# Designing a minibinder for ribosomal protein S18-alanine N-acetyltransferase

The target is ribosomal protein S18-alanine N-acetyltransferase from Microbacteriaceae.

Target sequence: MTTDSTELVWRDATSDDATAIALLERELFGSTAWPQEMVREELEGPYRAYTVIEHEGSIVAYGGVLSVGGDGDVQTIAVTESYRGRGLGKQLLHRLLRDAVALGATRVFLEVRADNPVAITLYERSGFEHIGVRRGYYQPDNIDALIMCNRTLQEASE

Starting binder sequence: MRKKLSKIYKIDVTEEELLKMSAEEILRLVFPDDPEELKKYLENIDEAEEFDEAGIREIRFPPDEEGKYRPTFRVVRDGDGFTVIELISLFE

Here is the predicted structure of the unmutated complex.
């Protein structure tokens, strides 16, 4: 569409993006990066919607949502370091919520570290409520996960 | 936010049957033709935690020996049937 190289381009991810996403995963997460085969399976499978954000032909952010039987789940939101602080994480979250609704979700779940108040606040402002705790979910630092659910998806968009 | 991947398995049960099923019985439906994969989970079934809150039913396994994988099997109604989602999280 636009040829301005300073513009961010949003598009659906496909299995052709598996190699680039896996490389980004290793850069962002090191030993907790997902293997390329698992990334490809996630991108190819039904019930999922993944989005990439490109700048100058390179993926700078990506995220995905799963929706089965009216229940959605935010799988991933990742933004490369040099593109953080621009609101891309929030914008991507909102895109994923719309995608979940398009896939039939009436409620969307996620887990978040209990020691991450910035993310928790973001999710609360996006319509998520705390519904449970998974104690010691994040290892090895033994941090609880808050389970949050958004049931106001249609109302938030209006 | 902690990152997850998923695998999806349709299972052929009624709601009435499902309510009576143990975690082991559900896993046997998930892996009917893969005895090696099933064995992996059944060997650890006594360490699995069953969670049933806020309309979520899950079978949660502890991390593997390296502390990196913590699989969770979530049962969801999918139309007239049921689907099990294996949620796979990686940890440091």
């Amino acid at each position: 569409m636009t040829t301005d190289s300073t513009e961010l381009v949003w598009r659906d991810a496909t299995s052709d993006d598996a190699t680039a996403i896996a490389l980004l995963e290793r850069e962002l997460f090191g030993s907790t990066a997902w293997p390329q085969e698992m990334v490809r399976e996630e991108l190819e499978g039904p019930y999922r919607a993944y989005t990439v954000i490109e700048h100058e032909g390179s993926i700078v952010a990506y995220g995905g949502v799963l929706s089965v039987g009216g229940d959605g789940d935010v799988q991933t939101i990742a933004v490369t370091e040099s593109y953080r602080g621009r609101g891309l994480g929030k914008q991507l979250l909102h895109r994923l919520l719309r995608d979940a609704v398009a896939l039939g979700a009436t409620r969307v779940f996620l887990e978040v570290r209990a020691d991450n108040p910035v993310a928790i606040t973001l999710y609360e402002r996006s319509g998520f409520e705390h519904i449970g705790v998974r104690r010691g979910y994040y290892q090895p630092d033994n941090i609880d996960a808050l389970i949050m659910c958004n049931r106001t998806l249609q109302e938030a968009s209006e | 936010m902690r990152k997850k991947l998923s695998k999806i398995y349709k299972i052929d049960v009624t709601e009435e049957e499902l309510l009576k099923m143990s975690a082991e019985e559900i896993l046997r439906l998930v892996f009917p033709d893969d005895p090696e994969e099933l064995k992996k989970y059944l060997e650890n079934i006594d360490e699995a935690e069953e969670f049933d809150e806020a309309g979520i039913r899950e079978i949660r396994f502890p991390p593997d020996e390296e502390g990196k994988y913590r699989p969770t099997f979530r049962v969801v109604r999918d139309g007239d049937g049921f689907t099990v989602i294996e949620l796979i999280s990686l940890f440091e």

All structures and effects on binding are computed by a structure prediction model, and none is measured.

## Trial 1

What does E58->T do in the binder's third strand?

Prediction: The modelled interface improves. T58 gives up a salt bridge to target R134 and finds no steady partner, but binder E53 now pairs with that arginine. The benefit may come from this rearrangement. The edit enters the parent sequence, the best design so far.

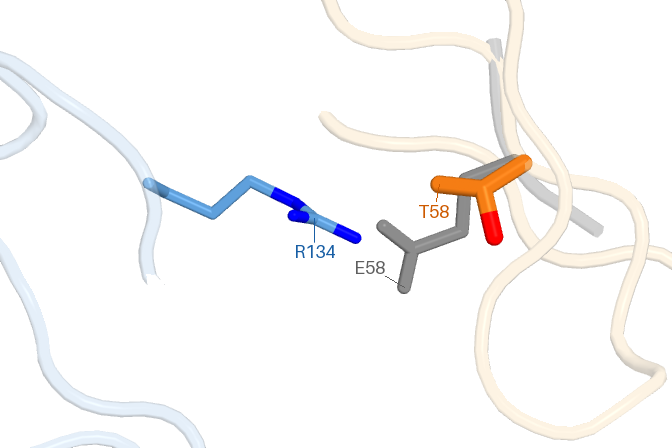
E58->T beside target R134, with the old side chain gray, the new one orange and target residues blue. Each close-up shows one of several predicted models, with close polar atoms joined by dashes; only those that persist from model to model count as bonds in the text.

## Trial 2

How does K3->F fare in the binder's N-terminal loop?

Prediction: A gain, which is kept. Lysine forms a salt bridge with target E25. Phenylalanine instead nestles among target I21, E25, E42, Y50, Y62 and T76, with its backbone hydrogen-bonded to E25 and W34. Filling this partly aromatic pocket probably outweighs the lost charge pair.

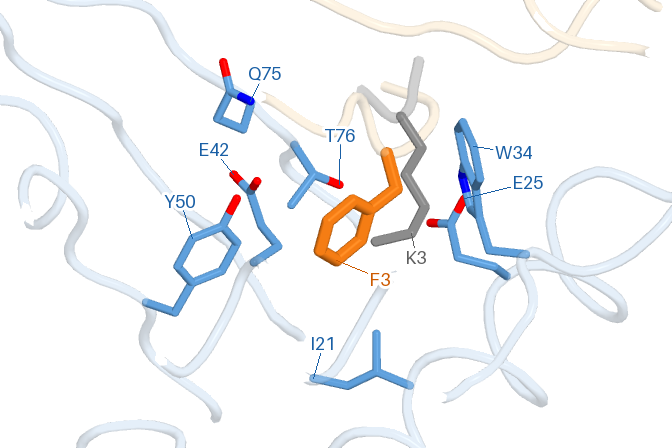
K3->F with target I21, E25, W34, E42, Y50 and T76.

## Trial 3

What follows from F51->I in the second strand?

Prediction: The score holds level, and F51 stays. The ring rests against target R134, whereas isoleucine makes no lasting contact. Binder R60 moves against that arginine, perhaps compensating.

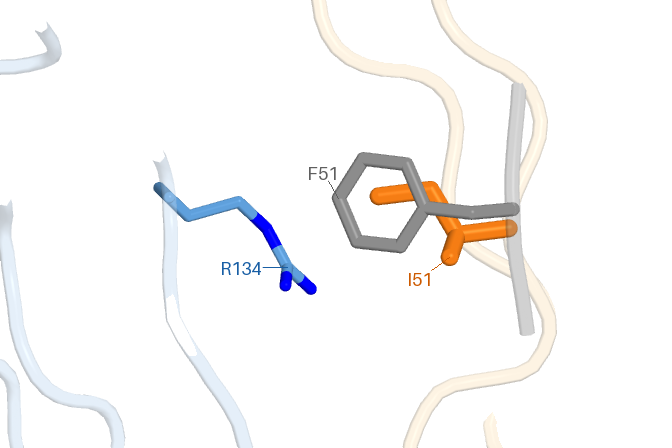
F51->I near target R134.

## Trial 4

And R60->Q, in the third strand?

Prediction: Glutamine is superior by the score and is carried forward. Both side chains touch target Y137, but arginine also puts a positive charge near target R134. Relief of that repulsion is the likely benefit.

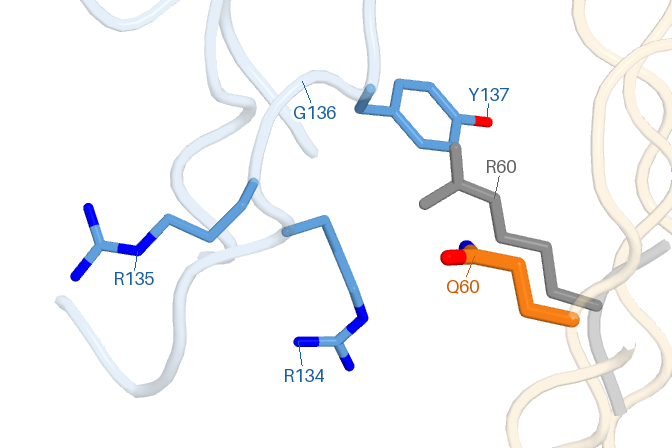
R60->Q with target R134, R135, G136 and Y137.

## Trial 5

What happens with L5->K in the first strand?

Prediction: No real change, so L5 remains. Leucine lies against target W34, M38 and E42. Lysine keeps the W34 and M38 contacts, presumably through its hydrocarbon stem, and trades E42 for a salt bridge to target E41.

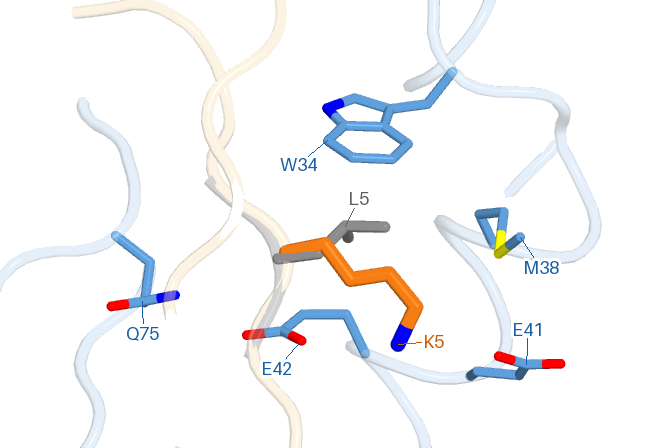
L5->K with target W34, M38, E41 and E42.

## Trial 6

Further along that strand, does I8->L matter?

Prediction: The two are about equal, and I8 stays. Both touch target Y47. Leucine also reaches target V68, but binder K10 loses its hydrogen bond to Y47, so the effects may cancel.

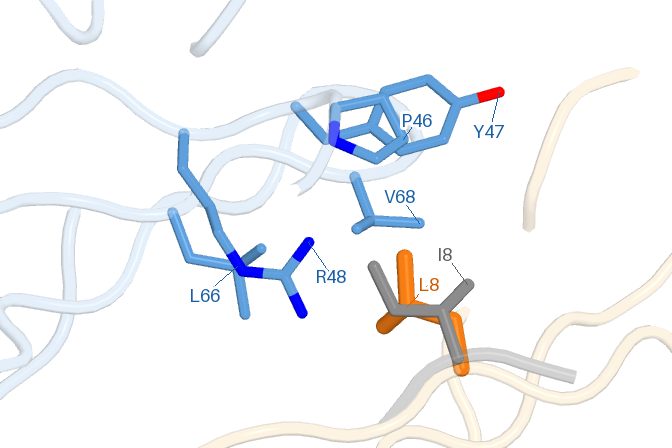
I8->L with target Y47, R48 and V68.

## Trial 7

What does F3->R do to the N-terminal loop?

Prediction: The modelled interface deteriorates, and F3 is retained. Arginine forms a salt bridge with target E25, touches F29 and hydrogen-bonds to the T32 backbone, but abandons the ring's contacts with I21, Y50 and T76. As with lysine, a charge pair seems a poor substitute for a filled pocket.

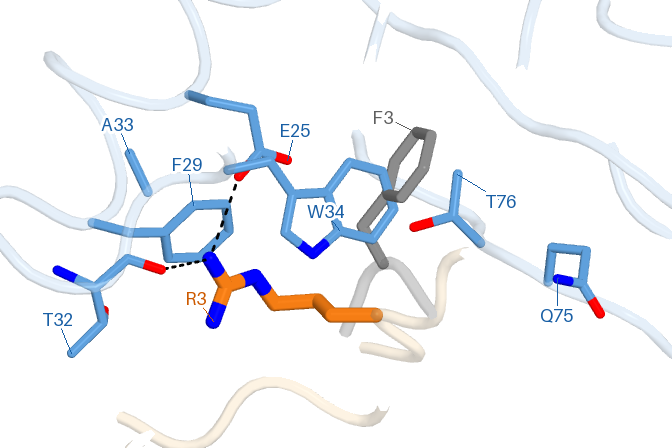
F3->R with target E25, F29, T32, W34 and T76.

## Trial 8

How about the neighboring edit, R2->K?

Prediction: A tie, leaving R2 in place. Either long, positive side chain leans on target F29, which may be why they are interchangeable.

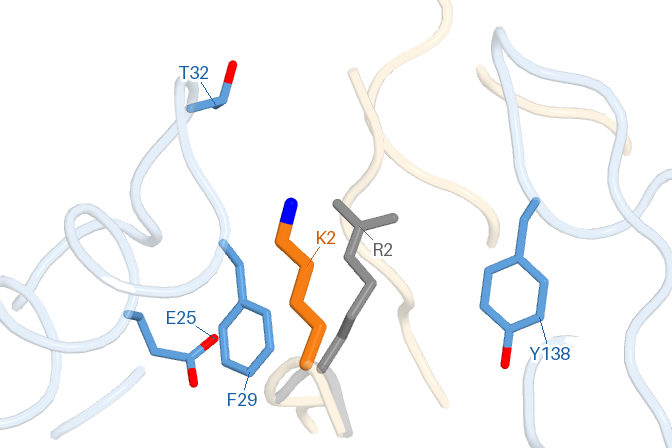
R2->K with target E25, F29, T32 and Y138.

## Trial 9

What comes of K7->D in the first strand?

Prediction: A large loss, so K7 stays. Lysine only grazes target R48 and aspartate has no steady partner, so direct contacts do not explain the result. Binder M1 does lose its hold on target T76 and I77, suggesting a disturbance of the whole N-terminal segment.

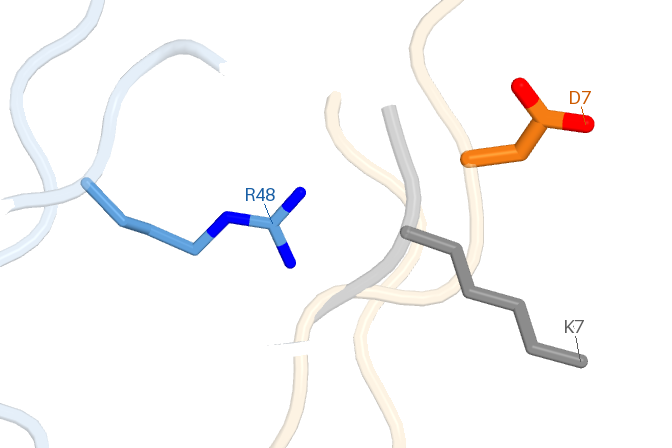
K7->D near target R48.

## Trial 10

How does L5->M compare with the parent sequence?

Prediction: It comes out even and is not adopted. Methionine keeps leucine's contacts with target W34, M38 and E42 and adds V39. This site appears to accept various side chains with enough hydrocarbon length.

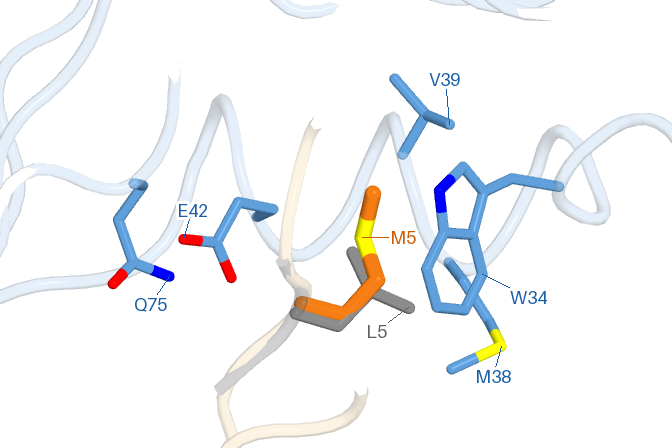
L5->M with target W34, M38, V39 and E42.

## Trial 11

What if E53->I, S89->I and F91->L are made together?

Prediction: The modelled interface improves, and all three edits are kept. In the second strand, I53 lies against target F109 as well as I147, while binder E49 takes over the salt bridge to target R134. In the fifth strand, I89 trades a hydrogen bond to target Y137 for nonpolar contact with Y137 and Y138. In the following loop, L91 releases Y137 but still touches target Y138 and Q139. Better hydrophobic matching is plausible, though this trial cannot apportion the credit.

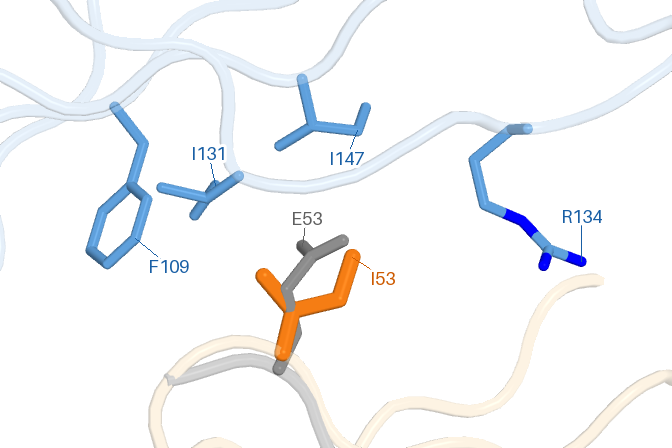
E53->I with target F109, I131, R134 and I147.

## Trial 12

What is the effect of I53->K alone?

Prediction: Lysine is far inferior by the score, and I53 stays. It still touches target F109 and I147 and even adds a salt bridge to target E111. Placing a charge on this hydrophobic patch probably costs more than the bridge returns.

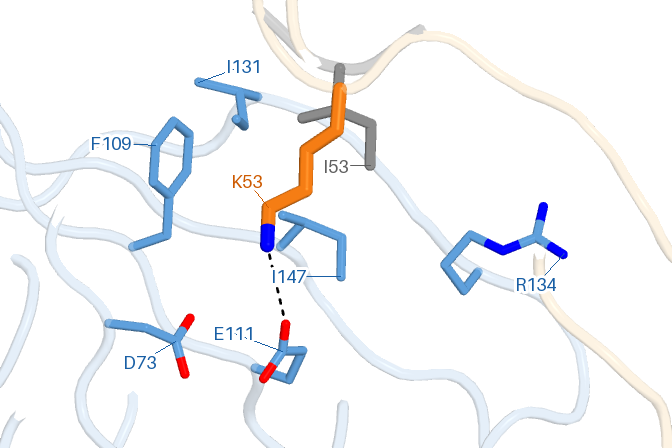
I53->K with target F109, E111, R134 and I147.

## Trial 13

And I89->N on its own?

Prediction: A loss, so I89 is retained. Asparagine hydrogen-bonds to target Y137, as serine did, but gives up isoleucine's fit against Y137 and Y138. These rings seem to prefer a nonpolar neighbor.

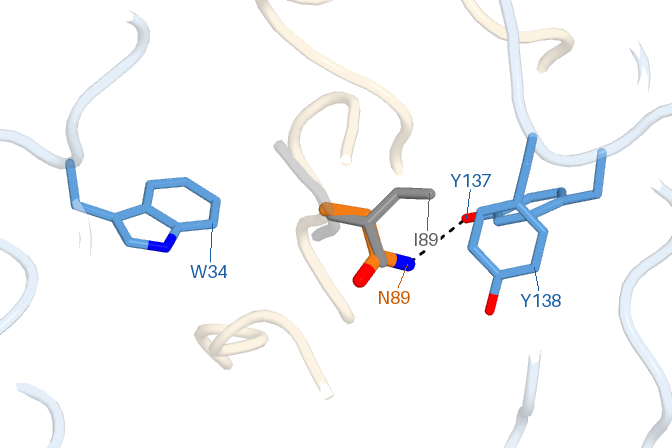
I89->N with target W34, Y137 and Y138.

## Trial 14

How do Q60->L, L87->G and L91->R fare together?

Prediction: The modelled interface deteriorates sharply, and none is kept. L60 still touches target R134 and Y137 but cannot hydrogen-bond to the arginine. G87 loses leucine's faint contact with target L66, D73 and Q75, and may loosen the fifth strand. R91 leaves target Y138 and Q139 for T32 and W34. No single edit can be blamed.

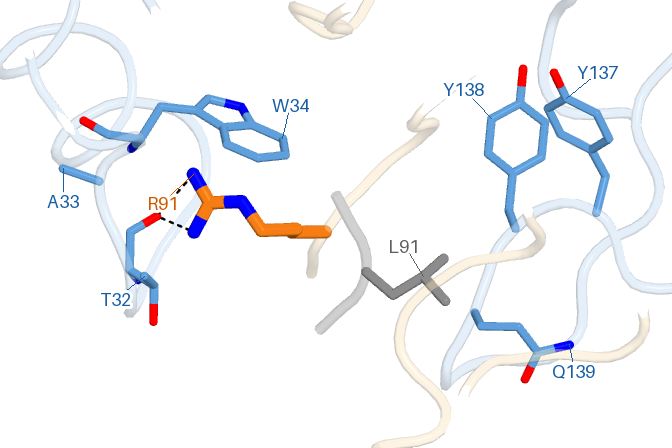
L91->R with target T32, W34, Y138 and Q139.

## Trial 15

What does E92->Q do at the C-terminus?

Prediction: The score is essentially unchanged, and E92 stays. Both residues hydrogen-bond to target Q139 backbone to backbone, which probably makes the side chain's charge unimportant.

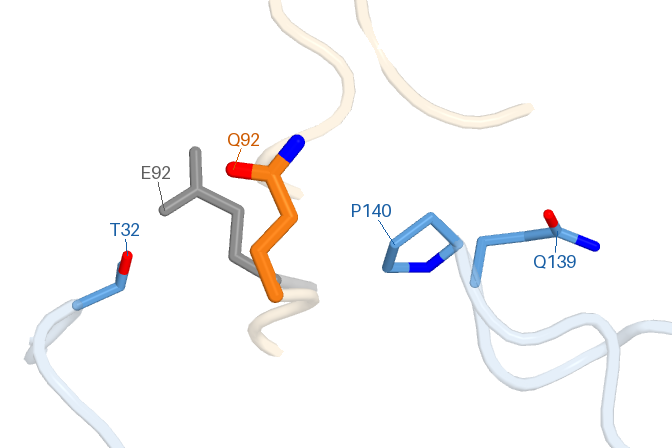
E92->Q with target T32, Q139 and P140.

## Trial 16

Back in the first strand, what about S6->Y?

Prediction: A steep loss, leaving S6 in place. Serine hydrogen-bonds to target E42 and R48 through both backbone and side chain. Tyrosine loses the side-chain bond to E42 and presses against E42, R48, L66 and Q75. Despite the added contact, the ring is probably too bulky for this polar niche.

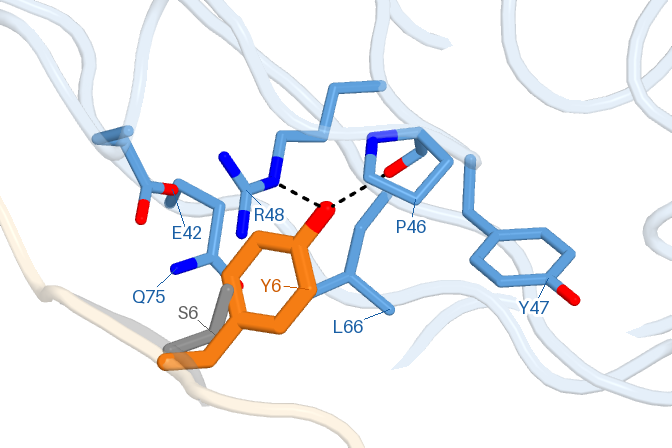
S6->Y with target E42, R48, L66 and Q75.

## Trial 17

What does an added hydroxyl, F3->Y, bring?

Prediction: Tyrosine is much inferior by the score, so F3 remains. The pocket contacts vanish, replaced by a backbone hydrogen bond to target Q75, and binder M1 lets go of target T76. The pocket may have no room or partner for the hydroxyl.

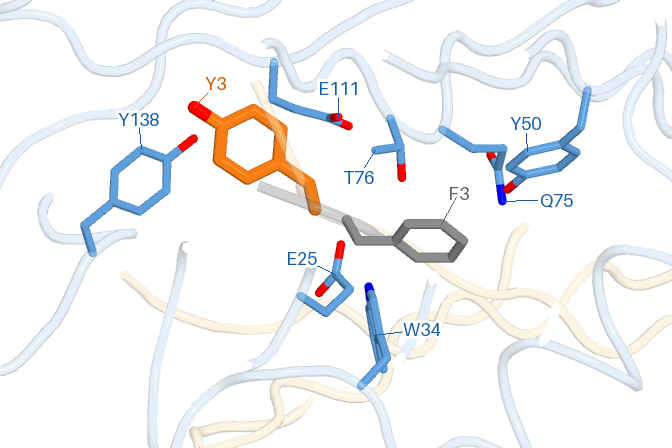
F3->Y with target E25, W34, Y50, Q75 and T76.

## The final design

The best design comes from trial 11 and carries K3->F, E53->I, E58->T, R60->Q, S89->I and F91->L. It is far superior to the start by the score, and its interface is predicted with confidence.

Final binder sequence: MRFKLSKIYKIDVTEEELLKMSAEEILRLVFPDDPEELKKYLENIDEAEEFDIAGIRTIQFPPDEEGKYRPTFRVVRDGDGFTVIELIILLE

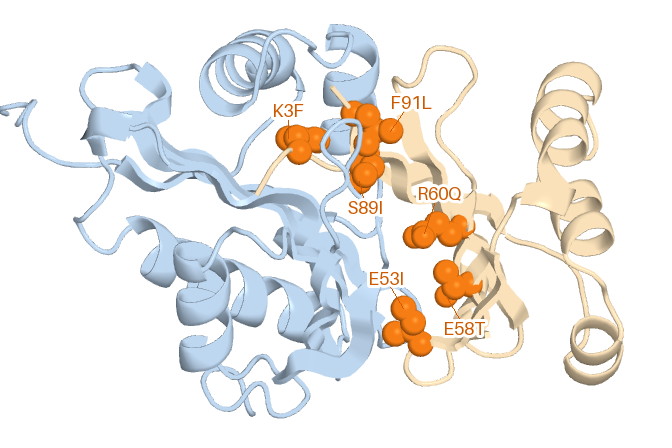
The final complex, with the target pale blue, the binder pale orange and side chains that differ from the start as orange spheres.

## What this target wants

The predictions favor an N-terminal anchor, with binder F3 filling the pocket around target I21, Y50 and Y62, and a small, polar S6 bonding to target E42 and R48. Binder M1 and K4, never edited, bond to the target backbone at I77 and Q75, and K4 also pairs with target D73 and E111.

Elsewhere they favor isoleucine at binder position 53 against target F109 and I147, and at 89 against target Y137 and Y138. Near target R134, they favor a neutral, polar Q60 and threonine at 58, with binder E49 supplying the salt bridge. Binder positions 2, 5, 8, 51 and 92 tolerate the substitutions tried.

The choices to avoid, by these predictions, are lysine, arginine or tyrosine at binder position 3, a bulky ring at 6, aspartate at 7, and positive charge at 53 or 60. Asparagine at 89 is also disfavored, since its hydrogen bond does not appear to repay the lost hydrophobic fit.